# Mutating a minibinder against a bacterial antitoxin protein

The target is a bacterial antitoxin Xre/MbcA/ParS-like toxin-binding domain-containing protein.

Target sequence, possibly a single domain: MPVATEQKVRALADDLRSQRRLAELLGVNPAQVSRWLRGQGIDEVNAARVEVLELVMSQLLRLYPSDLALRWLEGVNPHLGDRRPVDLIRCGRAAEVLDAIAAERTAALV

Starting binder: MTEEEKEEAVKEAIRYLEEGNYPELAKLVQSLSEEDYDEIVAEVLKQLPKEERIKGYRYLLRGLGYDEIQELEEEEQ

Predicted complex (target, then binder):
Amino acid sequence: MPVATEQKVRALADDLRSQRRLAELLGVNPAQVSRWLRGQGIDEVNAARVEVLELVMSQLLRLYPSDLALRWLEGVNPHLGDRRPVDLIRCGRAAEVLDAIAAERTAALV
Amino acid sequence: MTEEEKEEAVKEAIRYLEEGNYPELAKLVQSLSEEDYDEIVAEVLKQLPKEERIKGYRYLLRGLGYDEIQELEEEEQ
């Protein structure tokens, strides 16, 4: 059974330690995240964004403890041309963030 | 931090990275506020050769949780 999108939103908010931060990454108002957690439906566009963000977080947490993962998301990243991963996620370029994580994971094996 | 203090921290961070002195790098980055850390990291990355930026970034970030990461890596052996 696939995990319901509401549960993914809750897990993400827990990983990010903030519903507000989750809302910022998704480009929505924090009230929207709260409404989703109260069982109100999620539109297809935001559900897709939640799926992608869950993947980003799952991959990043394999490299870093949660506090450092948050710092990684907010800091300038040399693999991303000194852009911040959070900014790319907000503008719909999370695939580039996944590529950066994969590159860093390869470097961490050495 | 003053601009002079930031410049000195940048030089020290680069030196520790070049030397592989990760314990001292960790002490340096852990002494910084989040805002100062972000500014210093950005400047360090600008000054590092492009081929060294990914590794430098990794160790700057790992420095923030140095003891925790060391413990986790020991448990995985």
């Amino acid at each position: 059974m696939p995990v319901a999108t509401e549960q993914k939103v809750r897990a993400l908010a827990d990983d990010l330690r903030s519903q507000r931060r989750l809302a910022e990454l998704l480009g929505v108002n924090p009230a929207q995240v709260s409404r989703w957690l109260r069982g109100q439906g999620i539109d297809e566009v935001n559900a897709a964004r939640v799926e992608v963000l869950e993947l980003v977080m799952s991959q990043l947490l394999r490299l870093y403890p949660s506090d450092l993962a948050l710092r990684w998301l907010e800091g300038v990243n040399p693999h991303l041309g000194d852009r911040r991963p959070v900014d790319l996620i907000r503008c719909g370029r999370a695939a580039e963030v996944l590529d950066a994580i994969a590159a860093e994971r390869t470097a961490a094996l050495v | 931090m003053t601009e002079e203090e930031k410049e000195e921290a940048v030089k020290e961070a680069i030196r520790y990275l070049e030397e592989g002195n990760y314990p001292e790098l960790a002490k340096l980055v852990q002494s910084l506020s989040e805002e100062d850390y972000d500014e210093i990291v950005a400047e360090v990355l600008k000054q590092l050769p492009k081929e060294e930026r990914i590794k430098g970034y990794r160790y700057l970030l790992r420095g923030l949780g140095y003891d925790e990461i060391q413990e986790l890596e020991e448990e995985e052996q």

All structures and binding effects here are computer predictions, not measurements.

## R53G

What happens when binder Arg53 becomes glycine? The mutant ranks lower than the starting design, which remains the current lead. Arg53 only grazes target Pro78, yet without it no reliable binding pose emerges. Glycine's flexibility may loosen the binder's fourth helix.

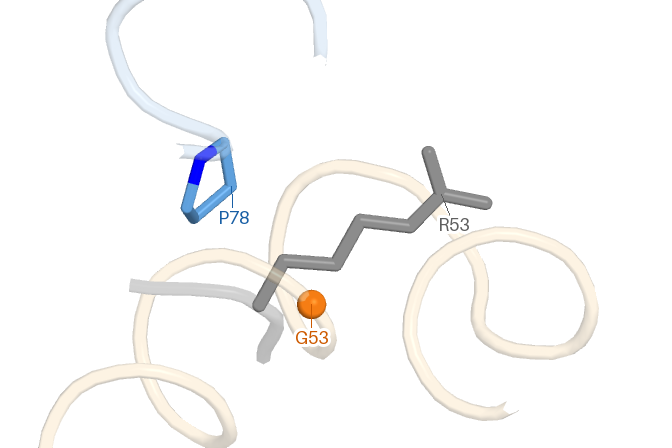
R53G beside target Pro78, with the old side chain gray, the new one orange and target residues blue. These views use one predicted model apiece and draw its polar contacts as dashes; only those that persist from model to model count as bonds in the text.

## Y37E+L61S+E68I

How does this combination fare? It scores far below the current lead. Binder Tyr37 originally rests on target Arg71, binder Leu61 on target Tyr64, Leu68, Arg71 and Trp72, and binder Glu68 on target Pro65. The mutant cannot be placed with confidence. Lost hydrophobic packing is plausible, but no single mutation can be blamed.

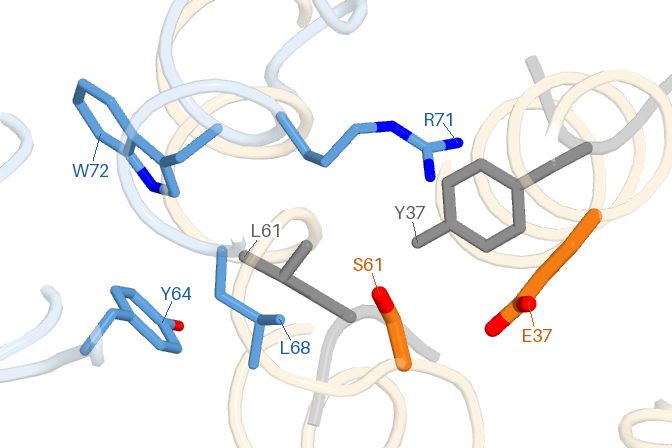
L61S and Y37E, laid onto the earlier pose, with target Tyr64, Leu68, Arg71 and Trp72.

## Y37F

Does binder Tyr37, in the third helix, need its hydroxyl? Removing it is expected to hurt, and leaves the pose uncertain. Phenylalanine retains the ring that lies against target Arg71, so the contacts do not explain this result.

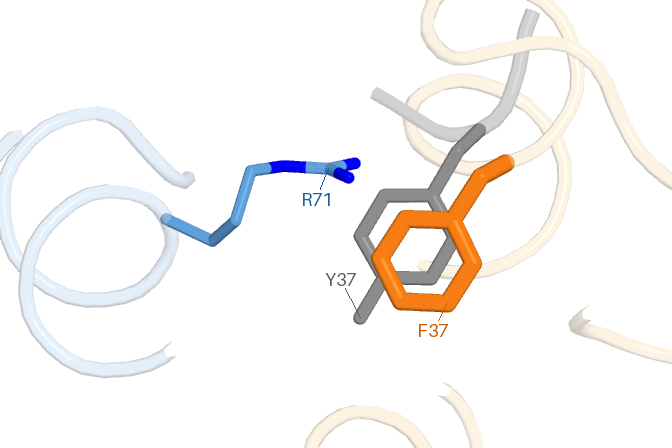
Y37F beside target Arg71.

## G65E

What does glutamate do in place of the binder's loop residue Gly65? The mutant ranks about level with the current lead and is not kept. Glycine just brushes target Leu68; glutamate packs against target Pro65 and Leu68 but brings negative charge near target Asp67.

Binder Arg62 gains a hydrogen bond to the backbone of target Leu63, while binder Arg58 loses its bond to target Ala107 and binder Glu68 leaves target Pro65. Gains and losses may cancel.

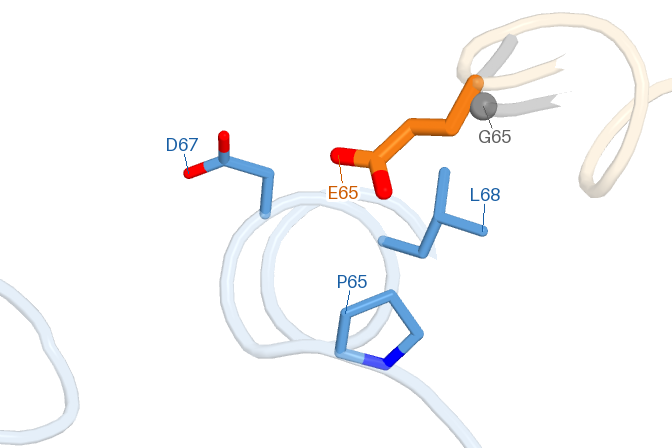
G65E with target Pro65, Asp67 and Leu68.

## L61K

How does lysine compare with binder Leu61? It is predicted to diminish binding sharply, and no dependable pose is found. From the fourth helix, leucine nestles among target Tyr64, Leu68, Arg71 and Trp72. Burying a positive charge in this largely hydrophobic patch, beside an arginine, is probably costly.

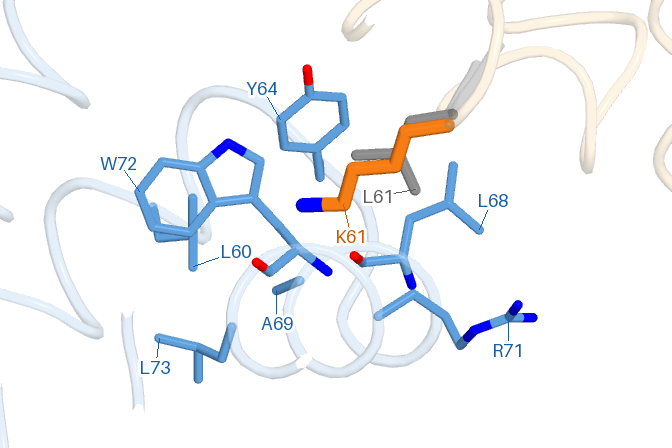
L61K, laid onto the earlier pose, with target residues including Tyr64, Leu68, Arg71 and Trp72.

## E68L

What if binder Glu68, in the fifth helix, becomes leucine? The mutant scores below the current lead. Glutamate lies against target Pro65, whose nonpolar ring might seem to suit leucine, but the mutant's placement is unclear. This position may need a polar tip facing water.

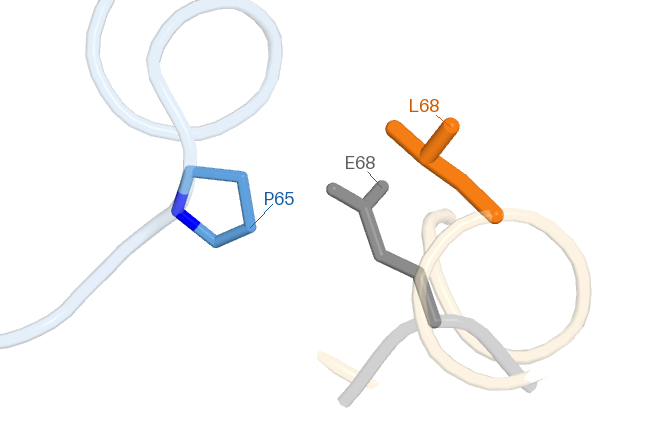
E68L beside target Pro65.

## Y37F+R53F+Y57F

What is the effect of these phenylalanines? The mutant is expected to be a much weaker binder, with no trustworthy pose. The original residues meet target Arg71 (binder Tyr37), Pro78 (binder Arg53, faintly), and Trp72 and Pro78 (binder Tyr57). Y37F already ranks lower alone; the other mutations' shares are unknown.

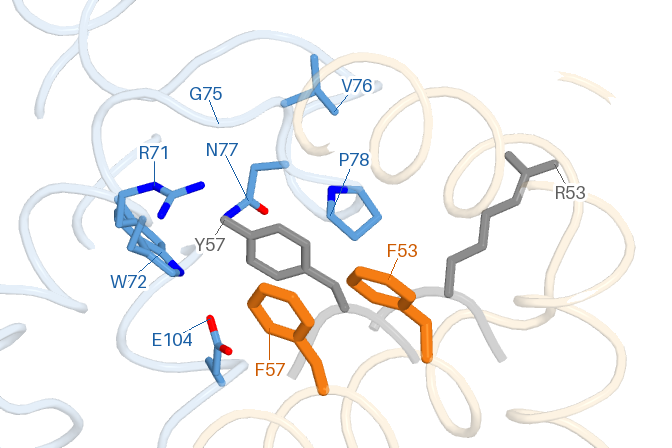
Y57F and R53F, laid onto the earlier pose, with target residues including Trp72 and Pro78.

## L61P

How does proline behave at binder position 61? It ranks far lower than the current lead, and the modelled complex is unreliable. Proline probably distorts the helix and, like lysine, cannot reproduce leucine's fit against target Tyr64, Leu68, Arg71 and Trp72.

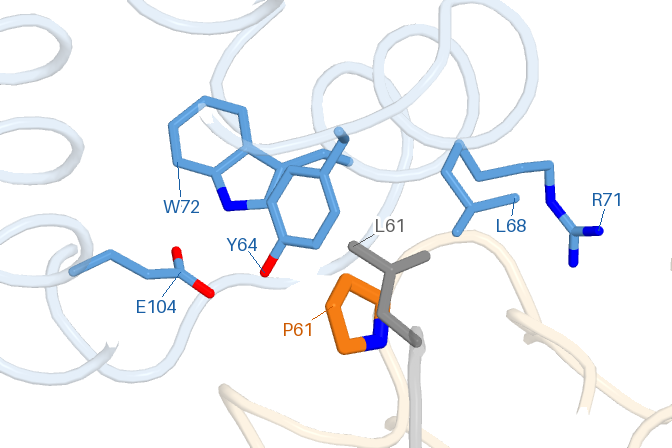
L61P, laid onto the earlier pose, with target Tyr64, Leu68, Arg71, Trp72 and Glu104.

## E68Q

Does the charge on binder Glu68 matter? Glutamine is predicted to leave binding about unchanged, so the current lead stays. It rests on target Pro65 as glutamate does, suggesting that a polar side chain of this shape suffices.

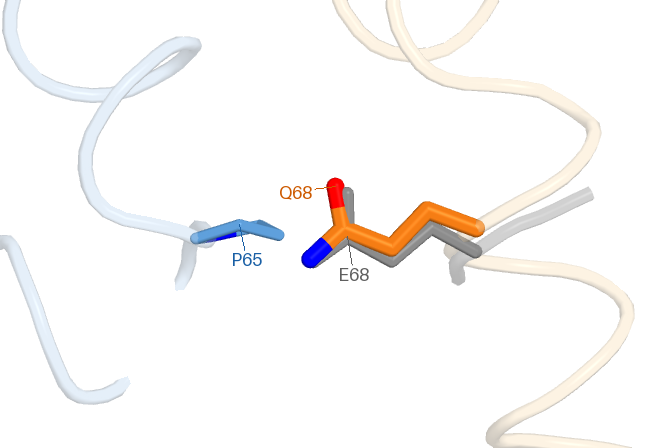
E68Q beside target Pro65.

## E68M

What about methionine in place of binder Glu68? This mutation is expected to hurt. With no convincing pose, the contact with target Pro65 cannot be assessed. Methionine is flexible like glutamine but nonpolar like leucine, which supports a preference for polarity here.

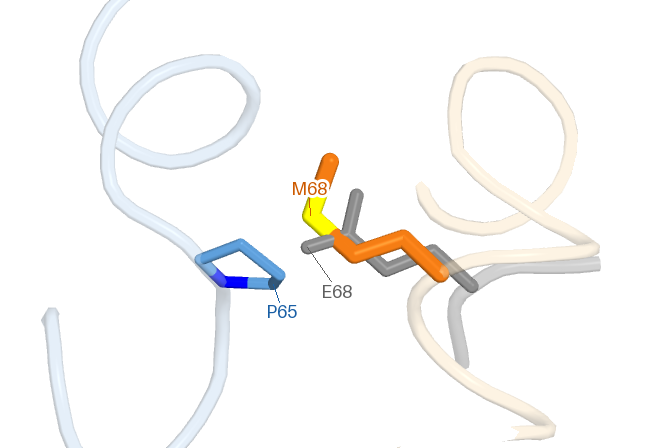
E68M beside target Pro65.

## G65F

What happens with phenylalanine at binder Gly65? The mutant scores far below the current lead and has no well-defined pose. Glycine sits lightly against target Leu68. Since flexible glutamate is tolerated, the trouble is perhaps the ring's rigid bulk or hydrophobicity.

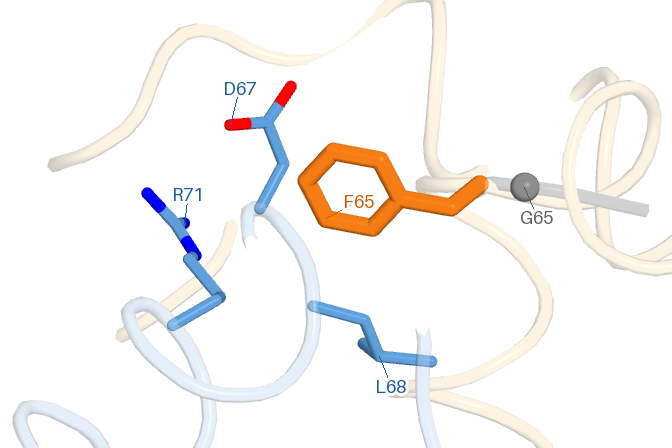
G65F with target Asp67, Leu68 and Arg71.

## D38Y

What does replacing binder Asp38 with tyrosine do? It is predicted to boost binding greatly, and the mutant becomes the current lead. From the third helix, aspartate forms a salt bridge with target Arg71. Tyrosine instead spreads across target Arg71, Glu74 and Gly75 and hydrogen-bonds to Glu74.

Binder Ala42 also settles against target Val76, while binder Glu68 leaves target Pro65. The broader packing probably outweighs the salt bridge, and the change also removes a negative charge near target Glu74.

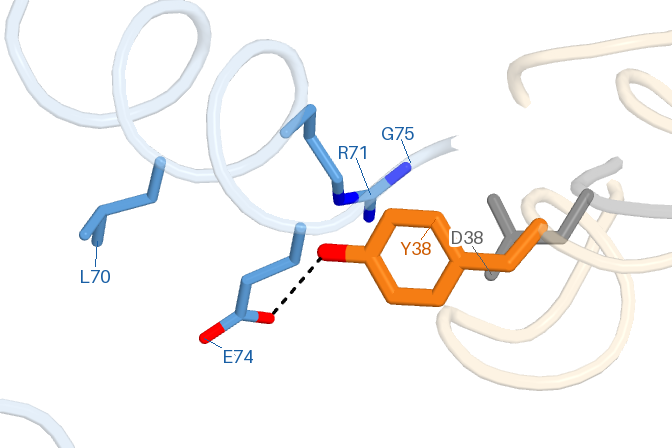
D38Y with target Leu70, Arg71, Glu74 and Gly75.

## E34D+Y57M+Y66G

How do these mutations fare on top of D38Y? The mutant ranks far lower than the current lead and docks differently. Binder Glu34 forms a salt bridge with target Arg21 and leans on target Arg71, despite the like charge of target Glu74 nearby; the shorter aspartate merely skims target Cys91.

Binder Tyr57 covers target Trp72 and Pro78, whereas methionine lands on target Val52. Binder position 66 has no lasting target contact either way. Which mutation drives the shift is unresolved.

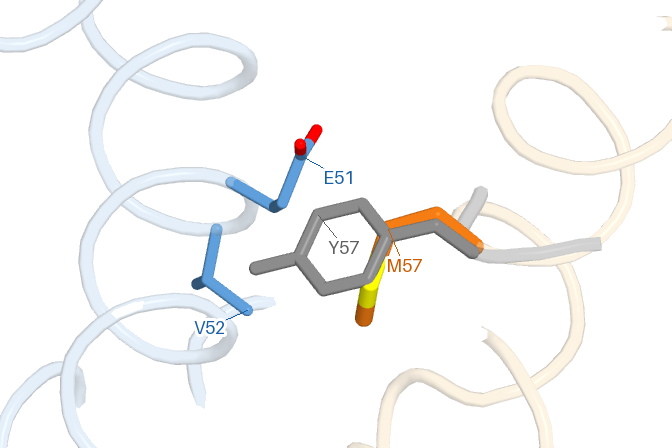
Y57M, with the old binder laid onto the new pose, near target Glu51 and Val52.

## I54V+Y57H+G65K

What does this set do alongside D38Y? It is expected to help, and all three mutations join the current lead. Binder Val54 preserves isoleucine's packing on target Pro78 and His79. Binder His57 keeps tyrosine's contact with target Pro78 but loses Trp72.

Binder Lys65 packs on target Leu68, which glycine hardly reaches, and forms a salt bridge with target Asp67. That charge pairing is a plausible source of the gain, although none of these mutations is tested alone.

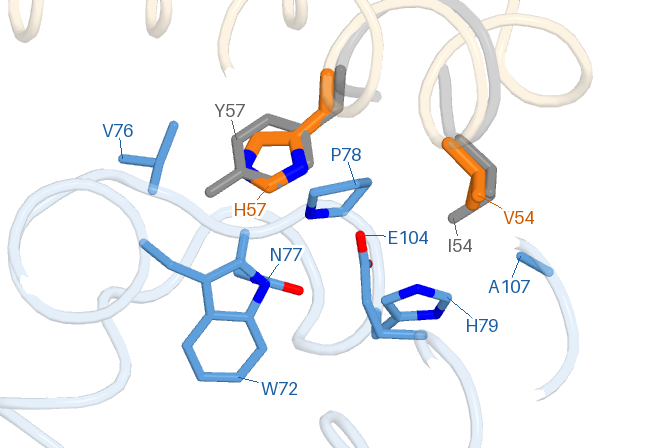
Y57H and I54V with target residues including Trp72, Pro78 and His79.

## L17F+Y37F+L45H

How does this combination compare with the current lead? It is expected to be a far weaker binder, and its pose is unresolved. In the lead, binder Leu17, in the first helix, makes no consistent target contact, Tyr37 rests on target Arg71, and Leu45 grazes target Val76 and Pro78. Y37F may contribute, given its result alone, but the other mutations could too.

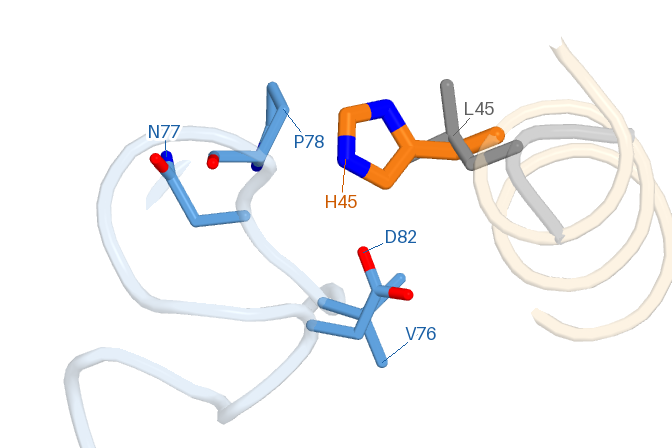
L45H, laid onto the earlier pose, with target Val76, Asn77, Pro78 and Asp82.

## Y37F+L45H+R53K

What happens when Y37F and L45H come with R53K instead? The mutant scores far below the current lead. Binder Phe37 still meets target Arg71. Binder His45 packs on target Val76 and Pro78, which leucine only grazes, and hydrogen-bonds to target Asp82 and the Gly81 backbone.

Binder Lys53 keeps arginine's faint contact with target Pro78 but not Asp82, and binder Glu34 loses its salt bridge to target Arg21. These losses may matter, but the contacts do not fully explain so large a drop.

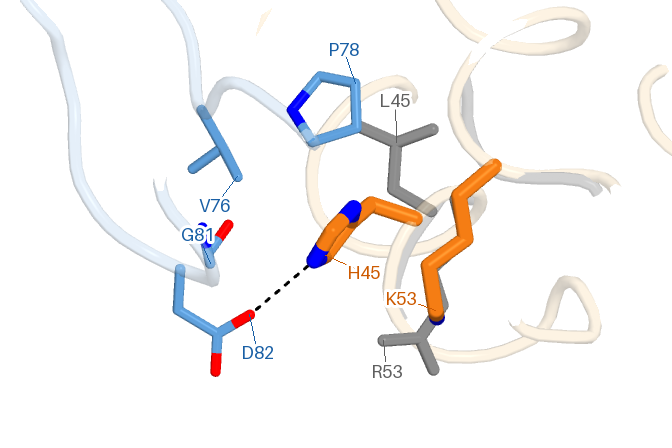
L45H and R53K with target Val76, Pro78, Gly81 and Asp82.

## The resulting design

The best design carries D38Y+I54V+Y57H+G65K. It ranks far higher than the starting binder, and its interface is predicted with confidence.

Final sequence: MTEEEKEEAVKEAIRYLEEGNYPELAKLVQSLSEEDYYEIVAEVLKQLPKEERVKGHRYLLRGLKYDEIQELEEEEQ

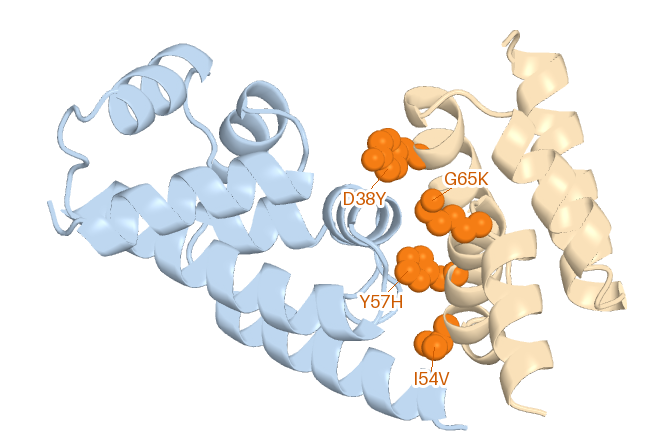
The final complex, with the target pale blue, the binder pale orange and mutated side chains as orange spheres.

## What this target wants

The predictions favor a hydrophobic core, with binder Leu61 against target Tyr64, Leu68, Arg71 and Trp72, and binder Leu64 beside it. They also favor tyrosines at binder positions 37 and 38 around target Arg71, with position 38 providing the clearest single gain.

Further along, binder Ala42 meets target Val76, while binder Val54 and His57 provide a nonpolar side chain and a ring against target Pro78. The favored design adds polar links from binder Glu34 to target Arg21, binder Arg58 to the backbone of target Ala107, and binder Lys65 to target Asp67, though their separate contributions are untested.

On the binder, the predictions argue against lysine or proline at 61, phenylalanine at 37 or 65, glycine at 53, and nonpolar replacements at 68.